Interviewer: The target is the PTS cellobiose transporter subunit IIC from Lactobacillales.

Target sequence: MNKKCILIVCESGISASLFVSKFIQLHKDQGEDNYIDYASISRVERRLQENQYDVLLLAPQVKKYGEAIGKSIKEAAQTSKIVYIKPEDYNTMNISKINLQVSEVLKDN

Starting minibinder sequence: MSERKRRDRIKLRVYQRFMQPLERMQQEFYSAIREVIKELSPEFSEEELEELREKLTDALEEMFDIVERAMLRWLQED

Structure prediction before any mutation:
Amino acid sequence: MNKKCILIVCESGISASLFVSKFIQLHKDQGEDNYIDYASISRVERRLQENQYDVLLLAPQVKKYGEAIGKSIKEAAQTSKIVYIKPEDYNTMNISKINLQVSEVLKDN
Amino acid sequence: MSERKRRDRIKLRVYQRFMQPLERMQQEFYSAIREVIKELSPEFSEEELEELREKLTDALEEMFDIVERAMLRWLQED
């Protein structure tokens, strides 16, 4: 199985460490060797210049930046897919359902 | 529980313990920036204040980004 890189994107000044840790825990529990990265919205362009990502996983608060992020992905010459976390799944920390969204996008390898 | 699985859970707990106060400190600094800008507003132009706000915010985000990335990389290393 190919290792994939997933970038979790949240609004600046918003705590995401609990969400990120639970997402990593799920991948470890399932035996997946994917790399989970994190950036606030203000750091996304730099992250794209430094690393390649298969998925950008956007928290609901940064959904409004989706078009700008898409442009940044193209400017970085990447083919990353954007996944928008649904507010209800984010608010209840439904990590399994959010990961299903990510898995669907990563199928094509 | 295997030793690898136990080590992974310990790393996650340490990550969370370290990141929680860091994130609280980040919020306190964002609040401090707002207070500083407010205090300076009678004496400085809007342009000068916006430049200061951007510089302070960028510097703080860089500092926190360095620490967060180090911990996240460590958390996911074998």

Designer: Nothing here has been made or tested, so every structure and binding effect is a prediction.

Interviewer: Is the binder's Q16R+R69Q mutant predicted to bind more strongly?

Designer: Yes, more strongly, so it becomes the parent, the design to beat and build on. On helix 1, Arg16 keeps the hydrogen bond to target Ser21 and adds one to Gln25. On helix 2, Gln69 gives up a salt bridge to target Glu50 but hydrogen-bonds to Asp37 and the Tyr38 backbone. It also removes a positive charge beside target Arg47. Either substitution could explain the gain.

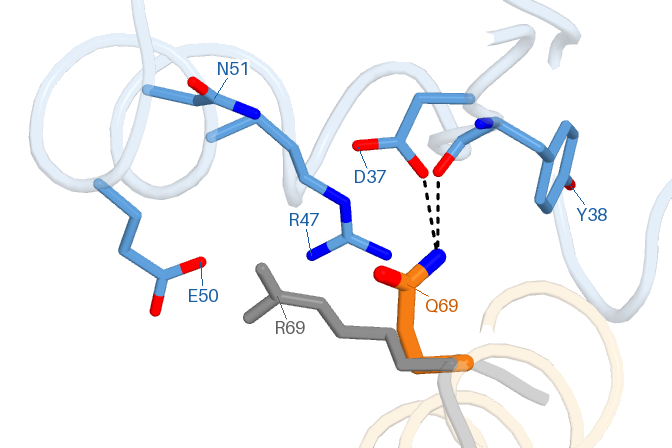
R69Q near target Asp37, Tyr38, Arg47 and Glu50, with the old side chain gray, the new one orange and target residues blue. Throughout, dashed lines are the polar contacts of just the one model drawn; the text follows the consensus of the predictions, so the two can differ.

Interviewer: What would you expect E62P+Q76L to do to binding?

Designer: Probably weaken it greatly. Glu62 forms salt bridges with target Arg43 and Arg46, while Gln76 lies against Ile24, Tyr35 and Ile36, hydrogen-bonding to the Ile36 backbone. The mutant has no reliable docked structure. Proline may distort helix 2, and leucine's side chain cannot make that hydrogen bond.

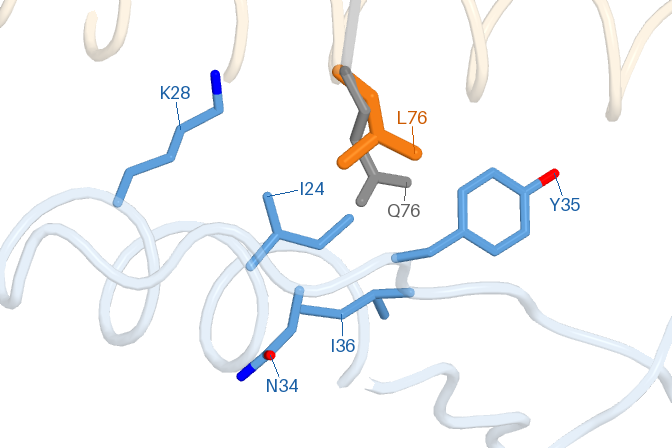
Q76L near target Ile24, Tyr35 and Ile36.

Interviewer: Is L22Y a stronger or weaker binder in the model?

Designer: Neither, it is about on par, so the parent stays. Leu22 touches target Ile14, whereas Tyr22 finds no lasting partner. That contact seems dispensable, though small shifts elsewhere may compensate.

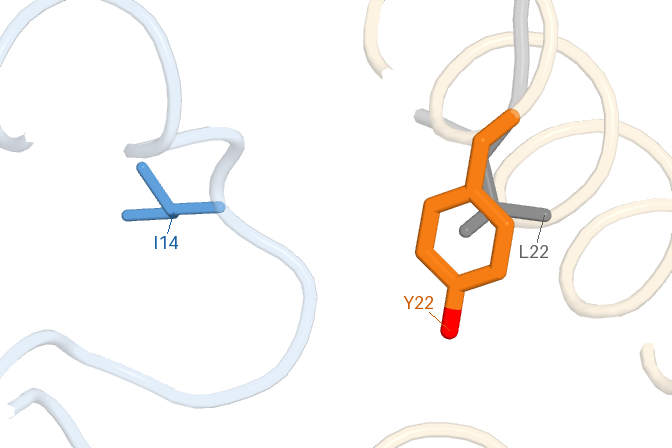
L22Y near target Ile14.

Interviewer: Would D65F bind less well?

Designer: Yes, far less well by prediction. Asp65 on helix 2 forms a salt bridge with target Arg47. Phenylalanine rests against that arginine but cannot balance its charge, and a few contacts elsewhere disappear. This basic patch appears to need an acid here.

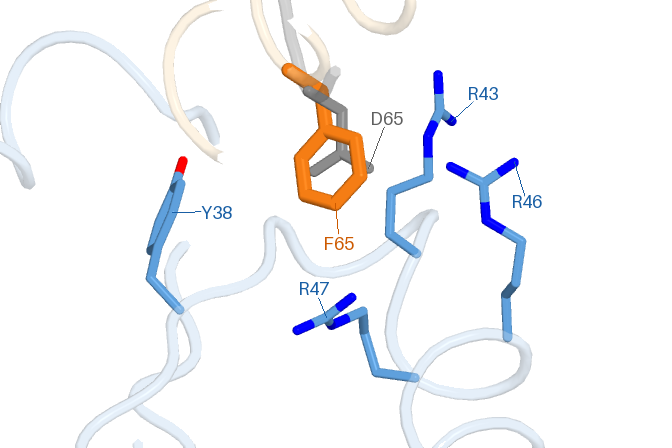
D65F near target Arg43, Arg46 and Arg47.

Interviewer: Imagine the parent with E61Y+Q69L. How would its affinity compare?

Designer: Its computed affinity is lower. Glu61's hydrogen bond to target Ser42 gives way to tyrosine lying against the Ser12 and Gly13 loop. Leu69 still touches target Arg47 but cannot hydrogen-bond to Asp37 or Tyr38. Greasier side chains may suit this polar surface poorly, though I cannot separate their effects.

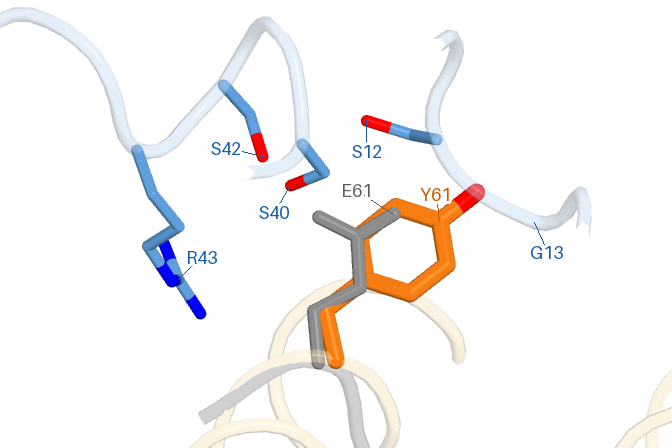
E61Y near target Ser12, Gly13 and Ser42.

Interviewer: Does R16I+E23P lose or gain affinity?

Designer: It is predicted to lose affinity. Ile16 still touches target Ser21, but the hydrogen bonds to Ser21 and Gln25 go. Pro23 keeps only the contact with target Ile14, dropping Glu23's hydrogen bonds to the side chain and backbone of Ser17. Proline may also bend helix 1.

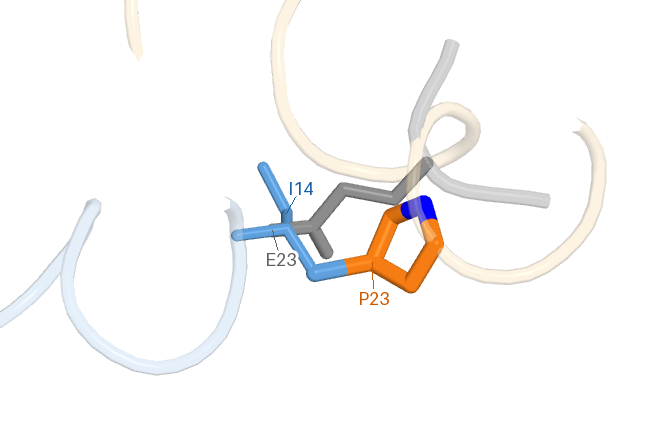
E23P near target Ile14, with the old binder overlaid on the new pose.

Interviewer: Is L12N+E62G a stronger binder?

Designer: No, it is expected to bind about as well, and is not kept. Leu12 rests on target Ser21 and Gln25, while Asn12 hydrogen-bonds to Ser21. Gly62 loses the salt bridges to target Arg43 and Arg46, but binder Asp58 picks up Arg46. Gains may offset losses, which suggests that losing Glu62's charge does not by itself explain the E62P+Q76L result.

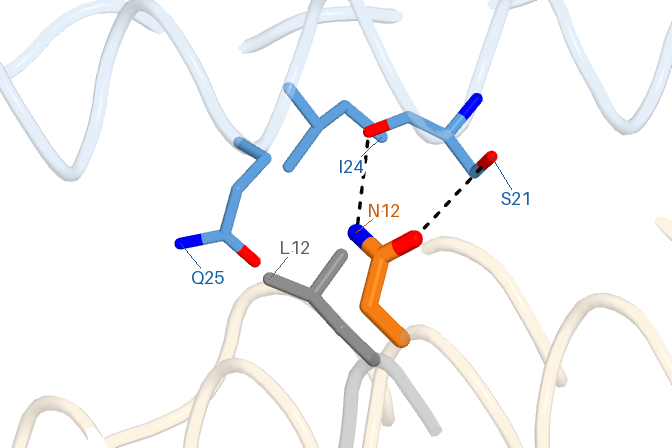
L12N near target Ser21 and Gln25.

Interviewer: What should D65E+E68A do to binding?

Designer: Probably weaken it sharply. No dependable complex emerges. In the parent, Asp65 pairs with target Arg47, and Glu68 hydrogen-bonds to Ser15 and lies against Tyr38. Glu65 keeps the charge but may be too long, while Ala68 may be too short to cover the tyrosine.

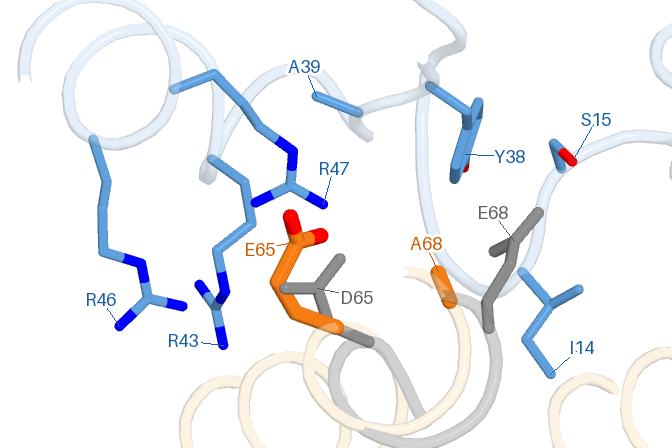
D65E+E68A near target Ser15, Tyr38 and Arg47, with the mutant overlaid on the parent's pose.

Interviewer: Is Y30N stronger or weaker?

Designer: Neither, it is modelled as about level, so Tyr30 stays. The tyrosine touches target Gly13 and hydrogen-bonds to its backbone, whereas the shorter asparagine makes no consistent contact. This loop contact apparently adds little.

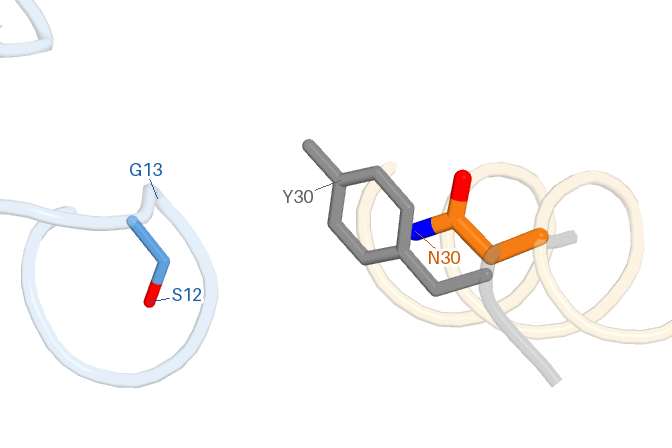
Y30N near target Ser12 and Gly13.

Interviewer: Would M19W bind less well?

Designer: Yes, the prediction is weaker binding. Met19 fits against target Ile14 and Ser17, but tryptophan touches only Ser17. Binder Glu23, one turn along, also loses its hydrogen bonds to Ser17, so the rigid ring may be crowding that site.

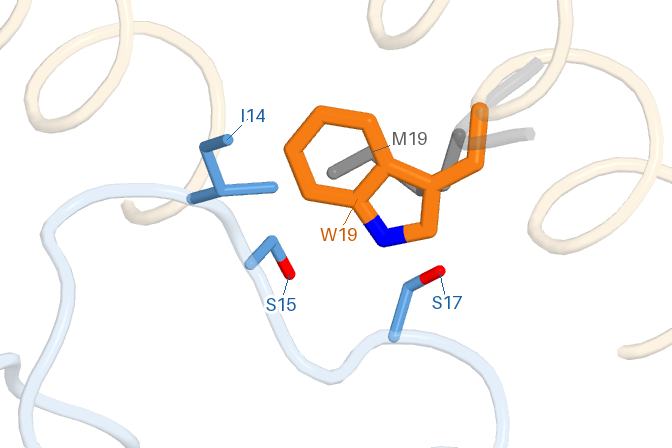
M19W near target Ile14, Ser15 and Ser17.

Interviewer: Suppose only E68R changes. How would affinity compare?

Designer: Predicted affinity is higher, and this becomes the parent. Arg68 loses glutamate's hydrogen bond to target Ser15 but stays against Tyr38, and arginine often sits well on aromatic rings. Binder Glu61 also trades target Ser42 for hydrogen bonds to Ser40 and the Gly13 backbone, while Gln69 loses its bond to the Tyr38 backbone. The contacts do not settle the cause of the gain.

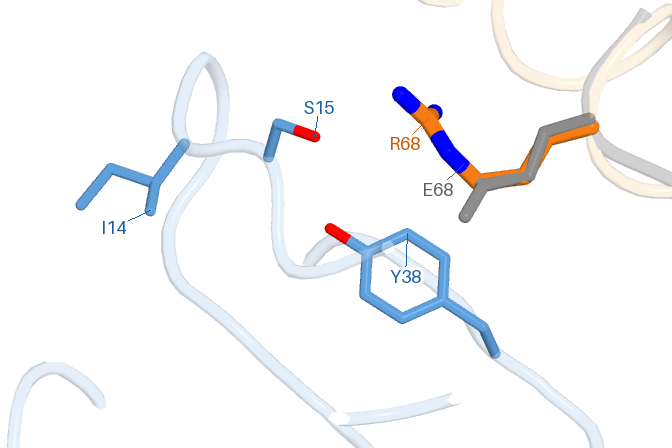
E68R near target Ser15 and Tyr38.

Interviewer: Does M19H+Q69E gain or lose affinity?

Designer: It loses a great deal in the model. His19 keeps methionine's contact with target Ser17 and adds a hydrogen bond. Glu69, however, leaves target Arg47 despite their opposite charges, and binder Arg68 ends up near that arginine. Repulsion there may contribute, as may histidine's ring.

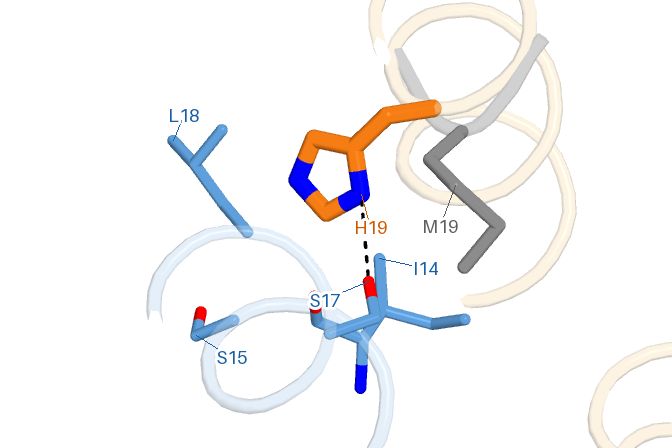
M19H near target Ser15, Ser17 and Leu18.

Interviewer: Is E61Y+Q69F a stronger binder?

Designer: No, it is predicted to be much weaker. Tyr61 keeps a hydrogen bond to target Ser40 and touches Arg43, but leaves Ser12 and Gly13. Phe69 adds contact with target Asp37 alongside Arg47, while binder Asp65 loses a salt bridge to Arg46. The extra bulk may disturb the charge pairing. Both Tyr61 mutants also change position 69, so tyrosine's share is unknown.

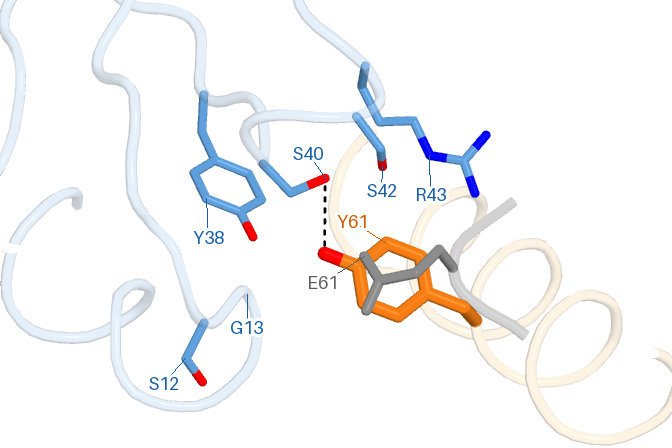
E61Y near target Ser12, Gly13, Ser40 and Arg43.

Interviewer: What do you expect from Q27M?

Designer: Probably no change in binding, so the parent stands. Gln27 only grazes target Gly13, and methionine finds no stable contact, leaving little at stake. Binder Asp65 loses Arg46 here too, so that loss alone seems tolerable.

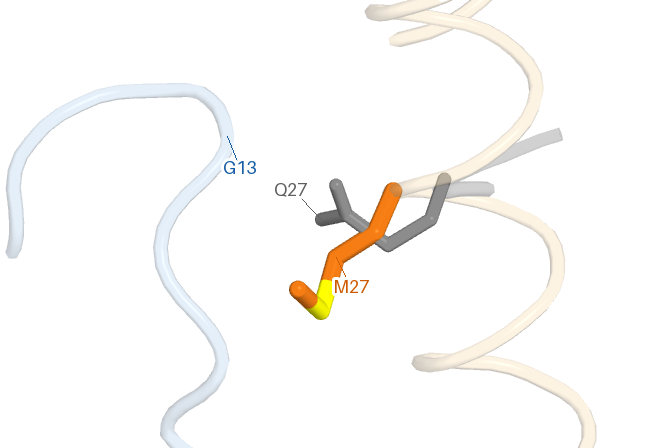
Q27M near target Gly13.

Interviewer: Is A32V+L60V stronger or weaker?

Designer: Stronger by prediction, and both substitutions carry forward. Neither position makes lasting contact with the target before or after, so the contacts do not explain it. A change in how the binder's two helices fit together is one possibility.

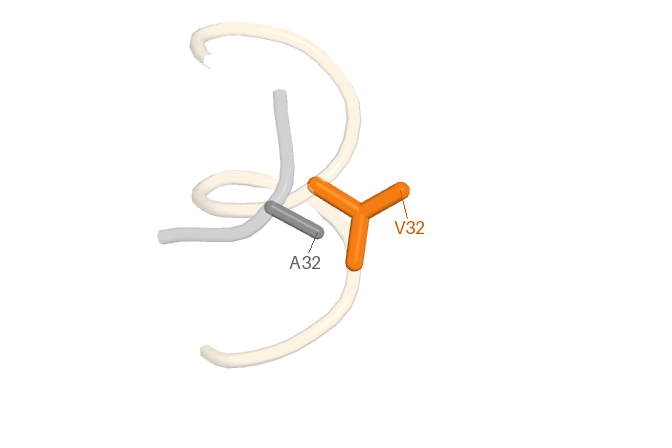
A32V, with no target residue close enough to be drawn.

Interviewer: Would Q69S bind less well?

Designer: Yes, it is computed to bind less well. Gln69 lies against target Arg47, while serine hydrogen-bonds to it instead. Binder Leu72 loses contact with target Asp37, and Glu23 swaps its Ser17 hydrogen bonds for one to the Gly13 backbone. The smaller side chain may let the binder shift.

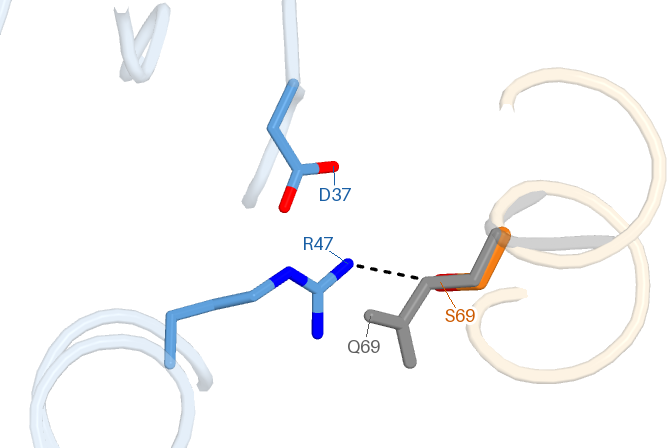
Q69S near target Asp37 and Arg47.

Interviewer: Which design comes out best overall?

Designer: The one carrying Q16R+A32V+L60V+E68R+R69Q. It is predicted to bind far better than the starting design, with a confidently modelled interface.

Final sequence: MSERKRRDRIKLRVYRRFMQPLERMQQEFYSVIREVIKELSPEFSEEELEELREKLTDAVEEMFDIVRQAMLRWLQED

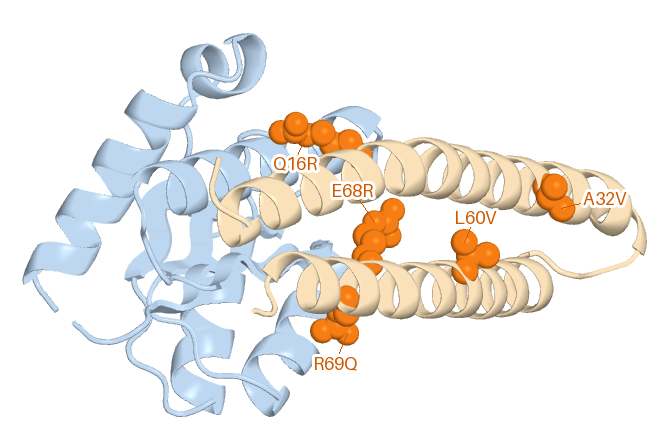
The final complex, with the target pale blue, the binder pale orange and side chains that differ from the start as orange spheres.

Interviewer: What does this target want from a binder?

Designer: The predictions favor acids on helix 2 facing target Arg43, Arg46 and Arg47. Asp65 has the clearest support, with Asp58 and the seemingly more replaceable Glu62 alongside, and Glu61 bonding to target Ser42. They favor arginine at 68 against target Tyr38, and neutral, medium-length glutamine at 69 against Arg47. Further along, binder Leu72, Leu75 and Gln76 cover target Ile24 and the strand from Tyr35 to Tyr38, though none is varied alone.

On helix 1, they favor Arg16 reaching target Ser21 and Gln25, flexible Met19 against Ser17, and Glu23 hydrogen-bonding to that serine. Binder Asp8 pairs with target Lys28 throughout the starting and final models. Positions 22, 27 and 30 look tolerant, and the valines at 32 and 60 help as a pair for unclear reasons.

The predictions discourage aromatic rings at 19 or 65 and serine at 69. Helix prolines, tyrosine at 61, and leucine, phenylalanine or glutamate at 69 also look risky, although each appears only alongside another substitution.